# An antibody Fv against DNA polymerase III subunit chi

A phenylalanine sits among arginines on a helix of DNA polymerase III subunit chi, the target of this design. Together with the neighbouring strands, that helix forms the site addressed by an antibody Fv. All structures and outcomes here are computed, and no experiment supports the verdicts on binding.

Target: MTQIDFYILQEKGNALLGRFACRLVDKAWQRGLRCHINVETQEQAAQIDDMLWTFRDISFLPHATSDAAPQEAQRLAAIIGIGTEPAVDAEVLINLRPDVPDFFSRFERVAELVSNEEQKRAAGRDRFRFYRDRGYPLESHNIR

Starting design: VH: EVQLVESGGGLVQPGGSLRLSCAASEFTISSYDMSWVRQAPGKGLEWVSVIQKNGNTKYADSVKGRFTISRDNSKNTLYLQMNSLRAEDTGVYYCARLFKKAFDYWGQGTLVTVSS VL: DIQMTQSPSSLSASVGDRVTITCQASQDVMFLVNWYQQKPGKAPKLLIFDADKLYTGVPSRFSASGSGTDFTFTISSLQPEDIATYYCHQSFSYPWTFGQGTRLEIK

This is the structural model for those sequences.
Amino acid sequence: MTQIDFYILQEKGNALLGRFACRLVDKAWQRGLRCHINVETQEQAAQIDDMLWTFRDISFLPHATSDAAPQEAQRLAAIIGIGTEPAVDAEVLINLRPDVPDFFSRFERVAELVSNEEQKRAAGRDRFRFYRDRGYPLESHNIR
Amino acid sequence: EVQLVESGGGLVQPGGSLRLSCAASEFTISSYDMSWVRQAPGKGLEWVSVIQKNGNTKYADSVKGRFTISRDNSKNTLYLQMNSLRAEDTGVYYCARLFKKAFDYWGQGTLVTVSS
Amino acid sequence: DIQMTQSPSSLSASVGDRVTITCQASQDVMFLVNWYQQKPGKAPKLLIFDADKLYTGVPSRFSASGSGTDFTFTISSLQPEDIATYYCHQSFSYPWTFGQGTRLEIK
Repeated sequence: MTQIDFYILQEKGNALLGRFACRLVDKAWQRGLRCHINVETQEQAAQIDDMLWTFRDISFLPHATSDAAPQEAQRLAAIIGIGTEPAVDAEVLINLRPDVPDFFSRFERVAELVSNEEQKRAAGRDRFRFYRDRGYPLESHNIR
Repeated sequence: EVQLVESGGGLVQPGGSLRLSCAASEFTISSYDMSWVRQAPGKGLEWVSVIQKNGNTKYADSVKGRFTISRDNSKNTLYLQMNSLRAEDTGVYYCARLFKKAFDYWGQGTLVTVSS
Repeated sequence: DIQMTQSPSSLSASVGDRVTITCQASQDVMFLVNWYQQKPGKAPKLLIFDADKLYTGVPSRFSASGSGTDFTFTISSLQPEDIATYYCHQSFSYPWTFGQGTRLEIK
């Protein structure tokens, strides 16, 4: 059954969300796990794509946006999508969107990221209630 | 009506062991997250441990490595195995059922006293 | 660990009074705050879950509100049977923690 982890960030801003998402991708890749990063906008996707390039001073994180060919995507640590169901299998969903994606249950783990803006916190509470009411294993982390 | 009945409390020396039992009736224990909560004499409530529906367990830091929560679904019974008991483990131990991560049903409690 | 700090630690009020108890979390707990009533020698009883939801069978004079870190519990018109210790509880992040309790007495 899919494991859900909520990450509550103490600081505001999409850049902080992106940096934390990169940290999760790196941690997952070290364990042999692939990620799908679910974002709201093309601008956010581009931002995270750039962060993944610059994050890995000493480790390489192969990644692409959702337009990668399926064979190439299978070899990547992360694929970045804008609300679309991924064409290839991955083990970890990293969700930055305000809604729970319909395809969440395909994944072994879901990381729900919530920044310190009231609107984002309100959407995060709705997502938490969604998983809690359906009986998913659910764990919470306050990130400083 | 839903009932939770604890048993197995008593007097034990430091370093000793006890096993608490919680018999559940009028609901299936494996369909709920179940927890132990304790209360030292004259003190507040302290969460001890939870076993989730899927069998995953969590523990308070003060008991981790010494206490083990488990259940026997055929007996509809929750357990707390307490090893290496200390004086600060003294208190009333409640079995509780979870409803939306709140404790909606509690047993009457069983007293554990750890004293020389 | 998330600390839950209740205020006041004790209070006395008259029958019919409005009573307010607050609970402050040291970190964001979203809406995962629950309130319990415990009478001497008895197990606690759930009054409020999800910060503001009244548990089934609980009298409507009980209410609560809040999100994030600041939470409030209210008895709109105190009754004699409401003498108890009240606890807030966060179930957002392990380890789950309770406030220290608020002892409520009738004048």

Numbering is sequential along each chain. Binder residues are marked heavy-chain or light-chain, and unmarked ones, such as the phenylalanine, F128, belong to the target. Each step modifies the best design so far, called the reference, and is compared with it.

## The helix face around R129 and R132

Step 1 makes the change light-chain D50->Y in CDR-L2, where the aspartate forms salt bridges with R129 and R132. The result is a far poorer predicted binder, with no reliable placement on the target. Lost charge pairing is a likely cause.

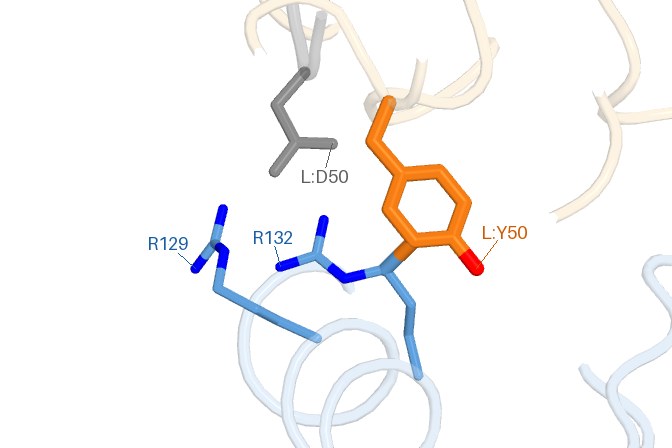
Light-chain D50->Y beside R129 and R132, with the old side chain gray, the new one orange and target residues blue. Dashes in these pictures mark polar contacts in a single prediction; the text follows the consensus of the predictions, so the two can differ.

Step 2 combines heavy-chain K101->R with light-chain F31->L. The lysine lies against F128, R132 and L138, and the phenylalanine against R125, F128 and R129. Predicted affinity is about the same, and the reference stays. The arginine retains R132 and hydrogen-bonds to the L138 backbone, while the leucine retains only R125. Gains and losses may offset each other.

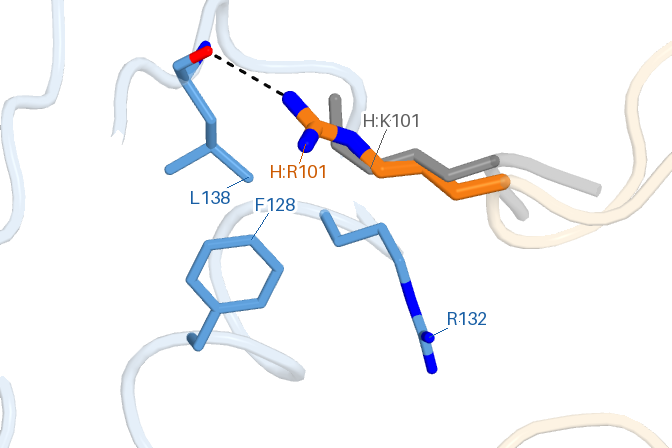
Heavy-chain K101->R with F128, R132 and L138.

Step 3 pairs light-chain D50->N, at the bridges to R129 and R132, with light-chain S93->R, where serine hydrogen-bonds to the S140 backbone. The modelled interface deteriorates sharply, leaving the binding geometry uncertain. Removing an acid and adding a base could both be unfavorable near so many arginines.

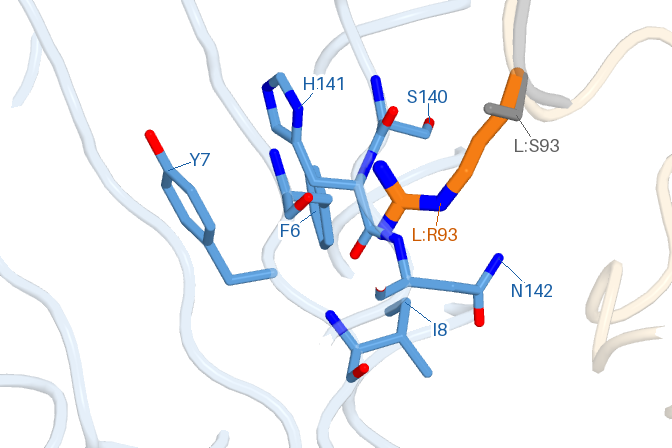
Light-chain S93->R laid onto the reference pose, with F6, I8, S140 and N142.

Step 4 tries light-chain D50->T alone, again replacing the partner of R129 and R132. Predicted affinity falls steeply, and no dependable complex emerges. Since small threonine fares like bulky tyrosine, the missing carboxylate is a likelier explanation than crowding.

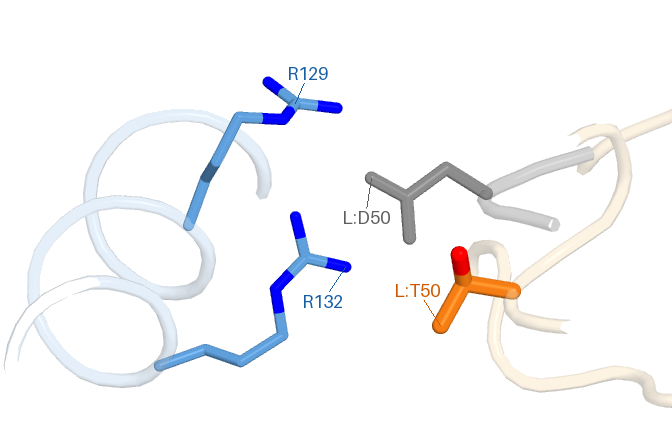
Light-chain D50->T with R129 and R132.

## Where the helix meets the strands

Step 5 introduces light-chain D28->E in CDR-L1. The aspartate has a salt bridge with R121 and a backbone hydrogen bond to N142. The variant is a better predicted binder and becomes the reference. Glutamate bridges to both R121 and R125 and rests against I8 and R121. Its extra methylene probably supplies the reach, outweighing the loss of the N142 bond and of heavy-chain K101 packing against F128 and R132.

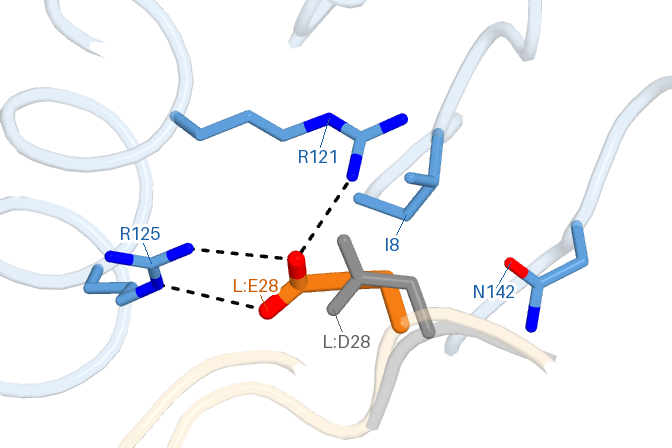
Light-chain D28->E with I8, R121, R125 and N142.

Step 6 makes light-chain M30->F, where methionine now contacts G124 and R125. Predicted affinity rises, and the change is carried forward. The ring keeps those neighbours and reaches F6, I8 and F128. Because G124 has no side chain, it plausibly leaves a hollow that a rigid aromatic group fills better than flexible methionine.

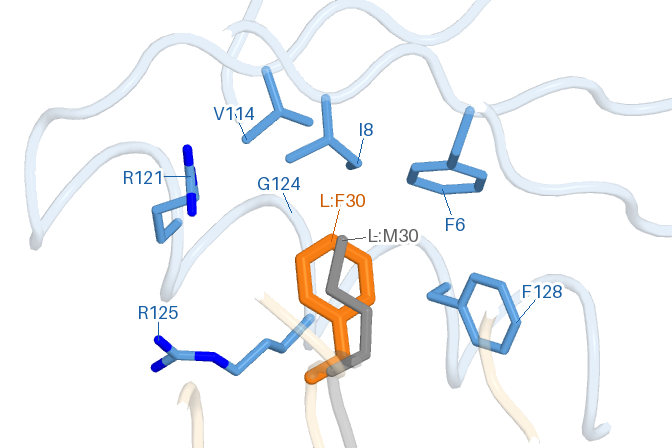
Light-chain M30->F with F6, I8, G124, R125 and F128.

## The surface around F128 and S140

Step 7 joins heavy-chain N54->Q with heavy-chain K101->M. The asparagine has no lasting contact, and the lysine now only grazes L138. The modelled interface improves, so both changes enter the reference. Methionine settles against F128 and R132, while glutamine just brushes P137. A neutral chain may approach R132 more easily than lysine can, although neither change is tested alone.

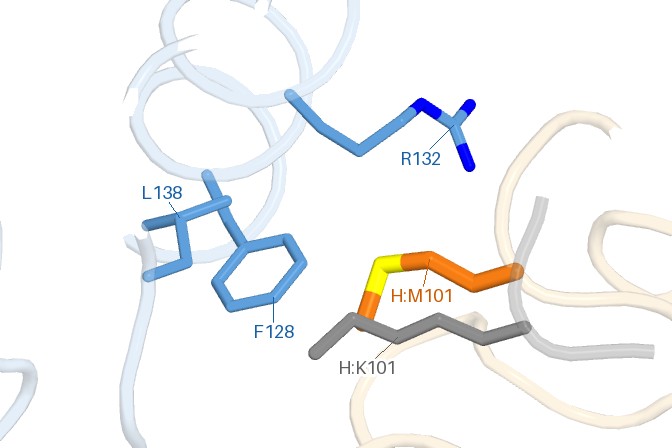
Heavy-chain K101->M with F128, R132 and L138.

Step 8 combines light-chain D50->Y with light-chain S93->L. The aspartate still pairs with R129 and R132, and the serine lightly touches S140. This is a much poorer predicted binder, whose position cannot be trusted. The tyrosine alone had a similar effect earlier, so losing the acid probably suffices as an explanation.

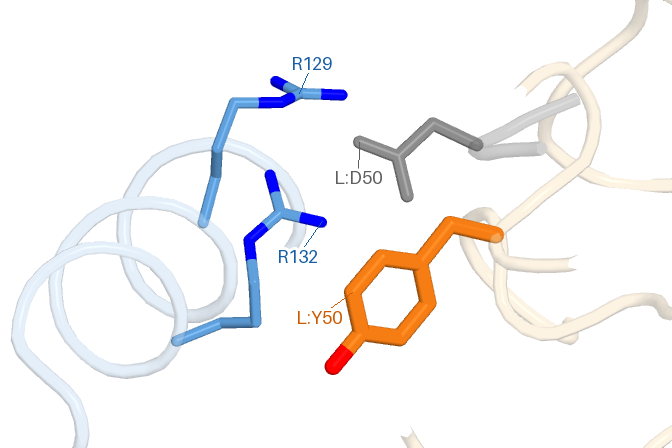
Light-chain D50->Y with R129 and R132.

Step 9 tries light-chain F92->W in CDR-L3. The phenylalanine contacts I8, F128 and S140, with a backbone hydrogen bond to S140. Predicted affinity holds roughly steady, and the change is not retained. Tryptophan preserves these interactions and hydrogen-bonds to N142. Meanwhile, light-chain E28 gains contact with N142 but loses its R125 bridge, which may cancel any benefit.

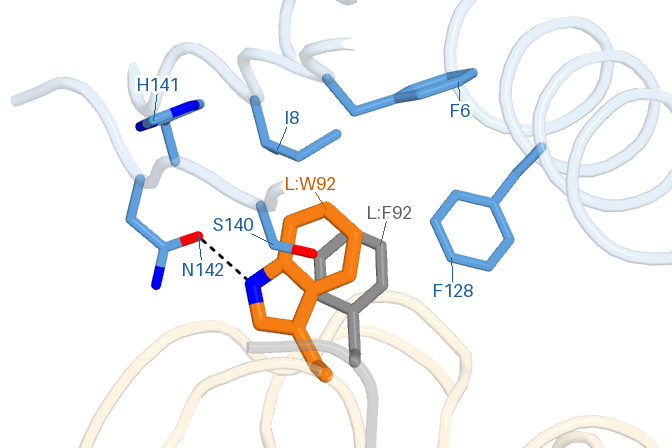
Light-chain F92->W with I8, F128, S140 and N142.

Step 10 makes light-chain L32->H and light-chain F92->M. Both old residues touch F128, and the phenylalanine also meets I8 and S140. The modelled interface deteriorates greatly. Histidine contacts F128 and hydrogen-bonds to S140, but methionine holds only I8. The Fv shifts, breaking the salt bridge from heavy-chain K58 to E139 and the backbone hydrogen bond from heavy-chain K100 to R132. The original nonpolar pair may therefore help position both chains.

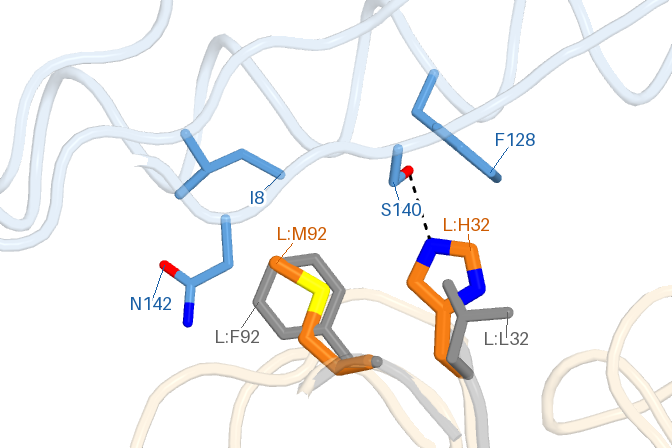
Light-chain F92->M and light-chain L32->H with I8, F128 and S140, the old binder laid onto the new pose.

## The nonpolar patch and its borders

Step 11 couples light-chain F30->I with light-chain K53->R. The ring spans F6, I8, G124, R125 and F128, while the lysine skims R129. Predicted affinity falls. Isoleucine reaches only R125 and F128, the new arginine sits near the like charge of R129, and light-chain E28 loses its R125 bridge. Poorer filling and repulsion could both contribute.

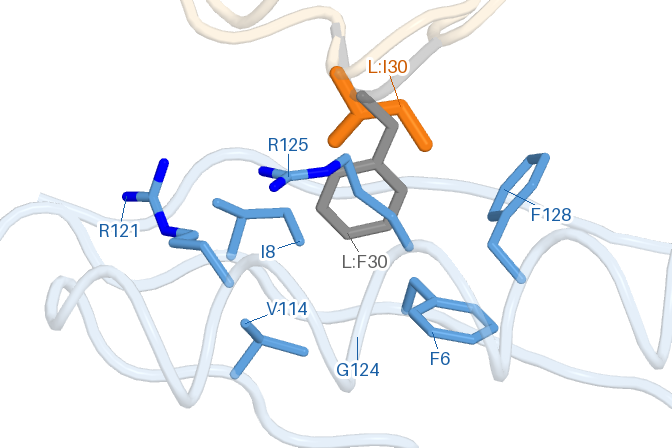
Light-chain F30->I with F6, I8, G124, R125 and F128.

Step 12 introduces heavy-chain Q52->E at a CDR-H2 position with no persistent target contact. The modelled interface is essentially unchanged, and the reference stands. Glutamate also finds no partner, suggesting that negative charge needs a nearby base to be useful.

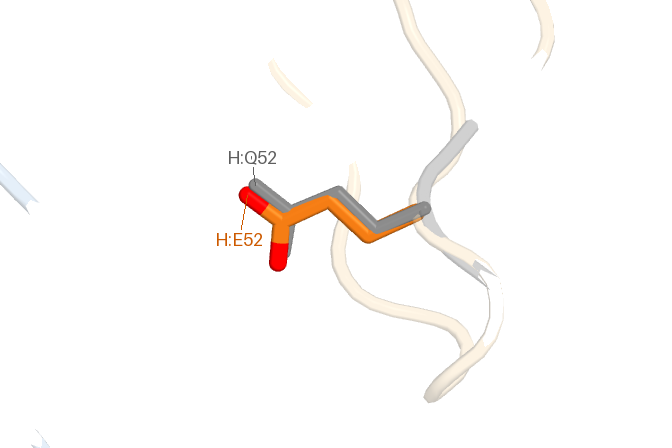
Heavy-chain Q52->E, with no target residue near enough to draw.

Step 13 makes light-chain F92->N, replacing the ring that meets I8, F128 and S140. A poorer predicted binder results. Asparagine hydrogen-bonds to S140 but gives up the packing. Although other binder residues gain contacts, they apparently cannot make up for the lost nonpolar surface.

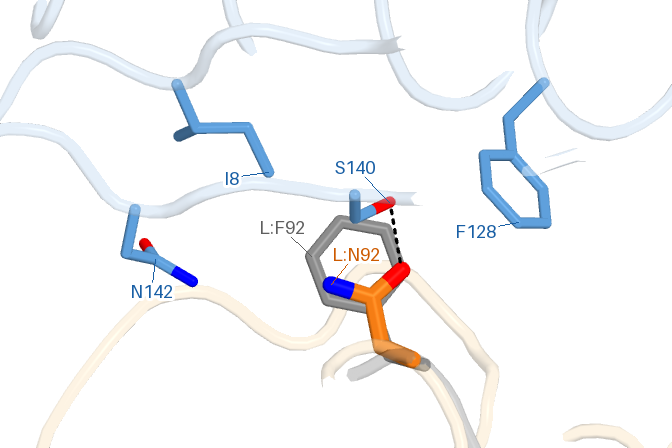
Light-chain F92->N with I8, F128, S140 and N142.

Step 14 combines light-chain F30->R with light-chain F31->V. The first ring covers the patch from F6 and I8 to F128, and the second lies along R125, F128 and R129. Predicted affinity falls drastically, and no credible arrangement remains to inspect. Because leucine was tolerated at light-chain position 31, suspicion falls mainly on placing arginine at a nonpolar patch bordered by positive charge, though valine may contribute.

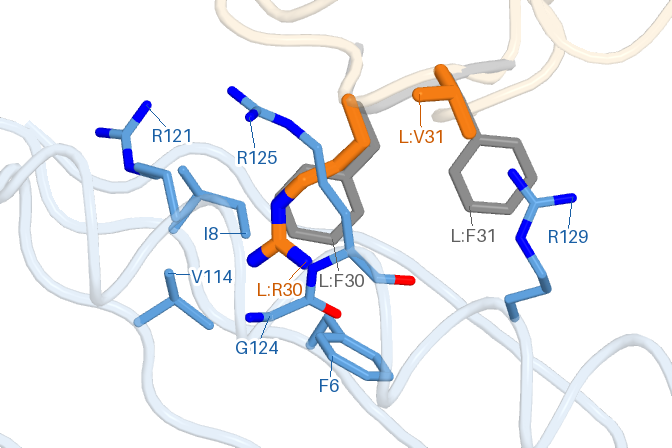
Light-chain F30->R and light-chain F31->V laid onto the reference pose, with F6, I8, R121, R125 and R129.

Step 15 tries heavy-chain Q54->E, where glutamine makes glancing contact with P137. Predicted affinity hardly moves, so glutamine stays. The glutamate merely brushes G135 and P137, neither of which offers a complementary charge.

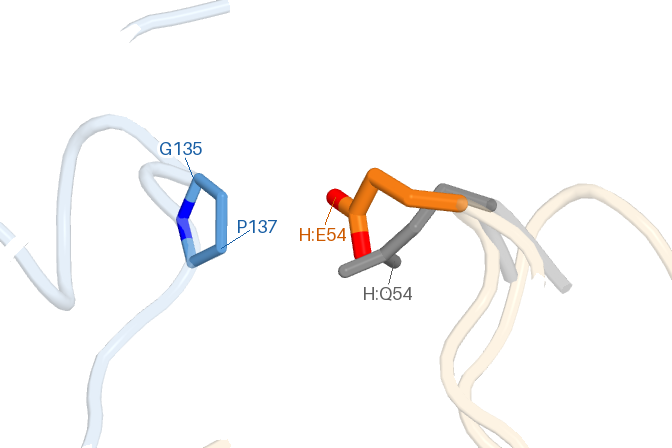
Heavy-chain Q54->E with G135 and P137.

## The contacts around I8

Step 16 makes light-chain E28->R and light-chain F92->I. Both old residues touch I8; the acid also bridges to R121 and R125, and the ring meets F128 and S140. The variant is a far poorer predicted binder. It adopts a different pose, with arginine pairing with D102 and isoleucine contacting F130 and making a backbone hydrogen bond to R134. Charge reversal and loss of the ring probably make the original site unfavorable.

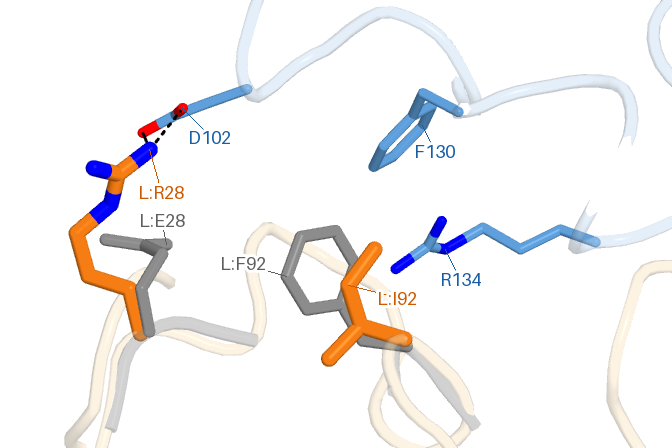
Light-chain F92->I and light-chain E28->R with D102, F130 and R134, the old binder laid onto the new pose.

Step 17 applies light-chain E28->L and light-chain F92->Y, replacing the same acid at R121 and R125 and the same ring at I8, F128 and S140. The modelled interface deteriorates. Both new residues contact I8 and N142, but leucine cannot form salt bridges, and tyrosine lacks the F128 contact and the backbone bond to S140. Light-chain F30 also loses F6. Either change could be responsible.

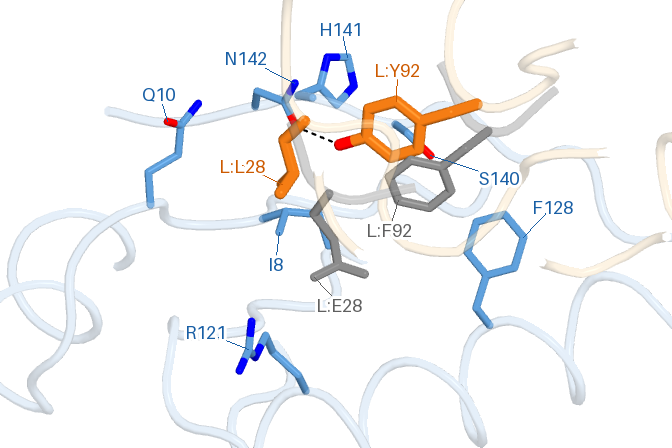
Light-chain F92->Y and light-chain E28->L with I8, R121, F128, S140 and N142.

## The whole interface

The best design is the one from step 7, carrying light-chain D28->E, light-chain M30->F, heavy-chain N54->Q and heavy-chain K101->M. It is a far better predicted binder than the start, and its interface is modelled with confidence.

Final design: VH: EVQLVESGGGLVQPGGSLRLSCAASEFTISSYDMSWVRQAPGKGLEWVSVIQKQGNTKYADSVKGRFTISRDNSKNTLYLQMNSLRAEDTGVYYCARLFKMAFDYWGQGTLVTVSS VL: DIQMTQSPSSLSASVGDRVTITCQASQEVFFLVNWYQQKPGKAPKLLIFDADKLYTGVPSRFSASGSGTDFTFTISSLQPEDIATYYCHQSFSYPWTFGQGTRLEIK

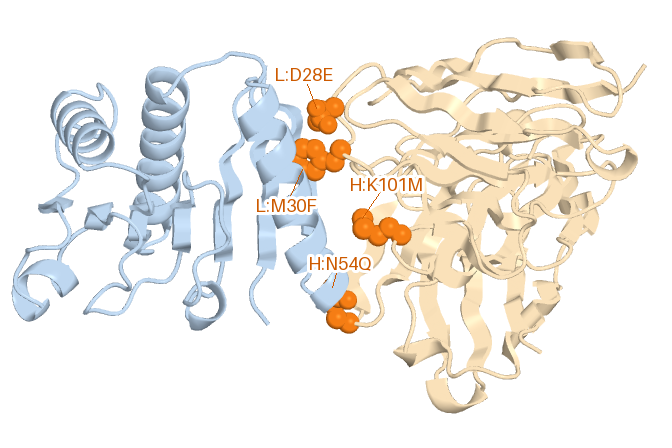
The final complex, with the target pale blue, the binder pale orange and side chains differing from the start as orange spheres.

The predictions favor aromatic packing around F128, bordered by acids that reach the helix arginines. They prefer aspartate at light-chain position 50, facing R129 and R132, and glutamate at light-chain position 28, facing R121 and R125. Phenylalanine suits light-chain position 30, and phenylalanine or tryptophan suits light-chain position 92.

Light-chain F31, light-chain L32 and heavy-chain M101 complete the modelled nonpolar cover of F128. Positive charge has a place where the target offers an acid, as with heavy-chain K58 at E139 and heavy-chain K100 at D133.

The predictions disfavor removing the paired acids or replacing the rings at light-chain positions 30 and 92 with nonaromatic side chains. Less certainly, since the evidence comes from combined changes, they argue against new light-chain arginines facing the basic helix. Extra acids without a charged partner bring no predicted gain.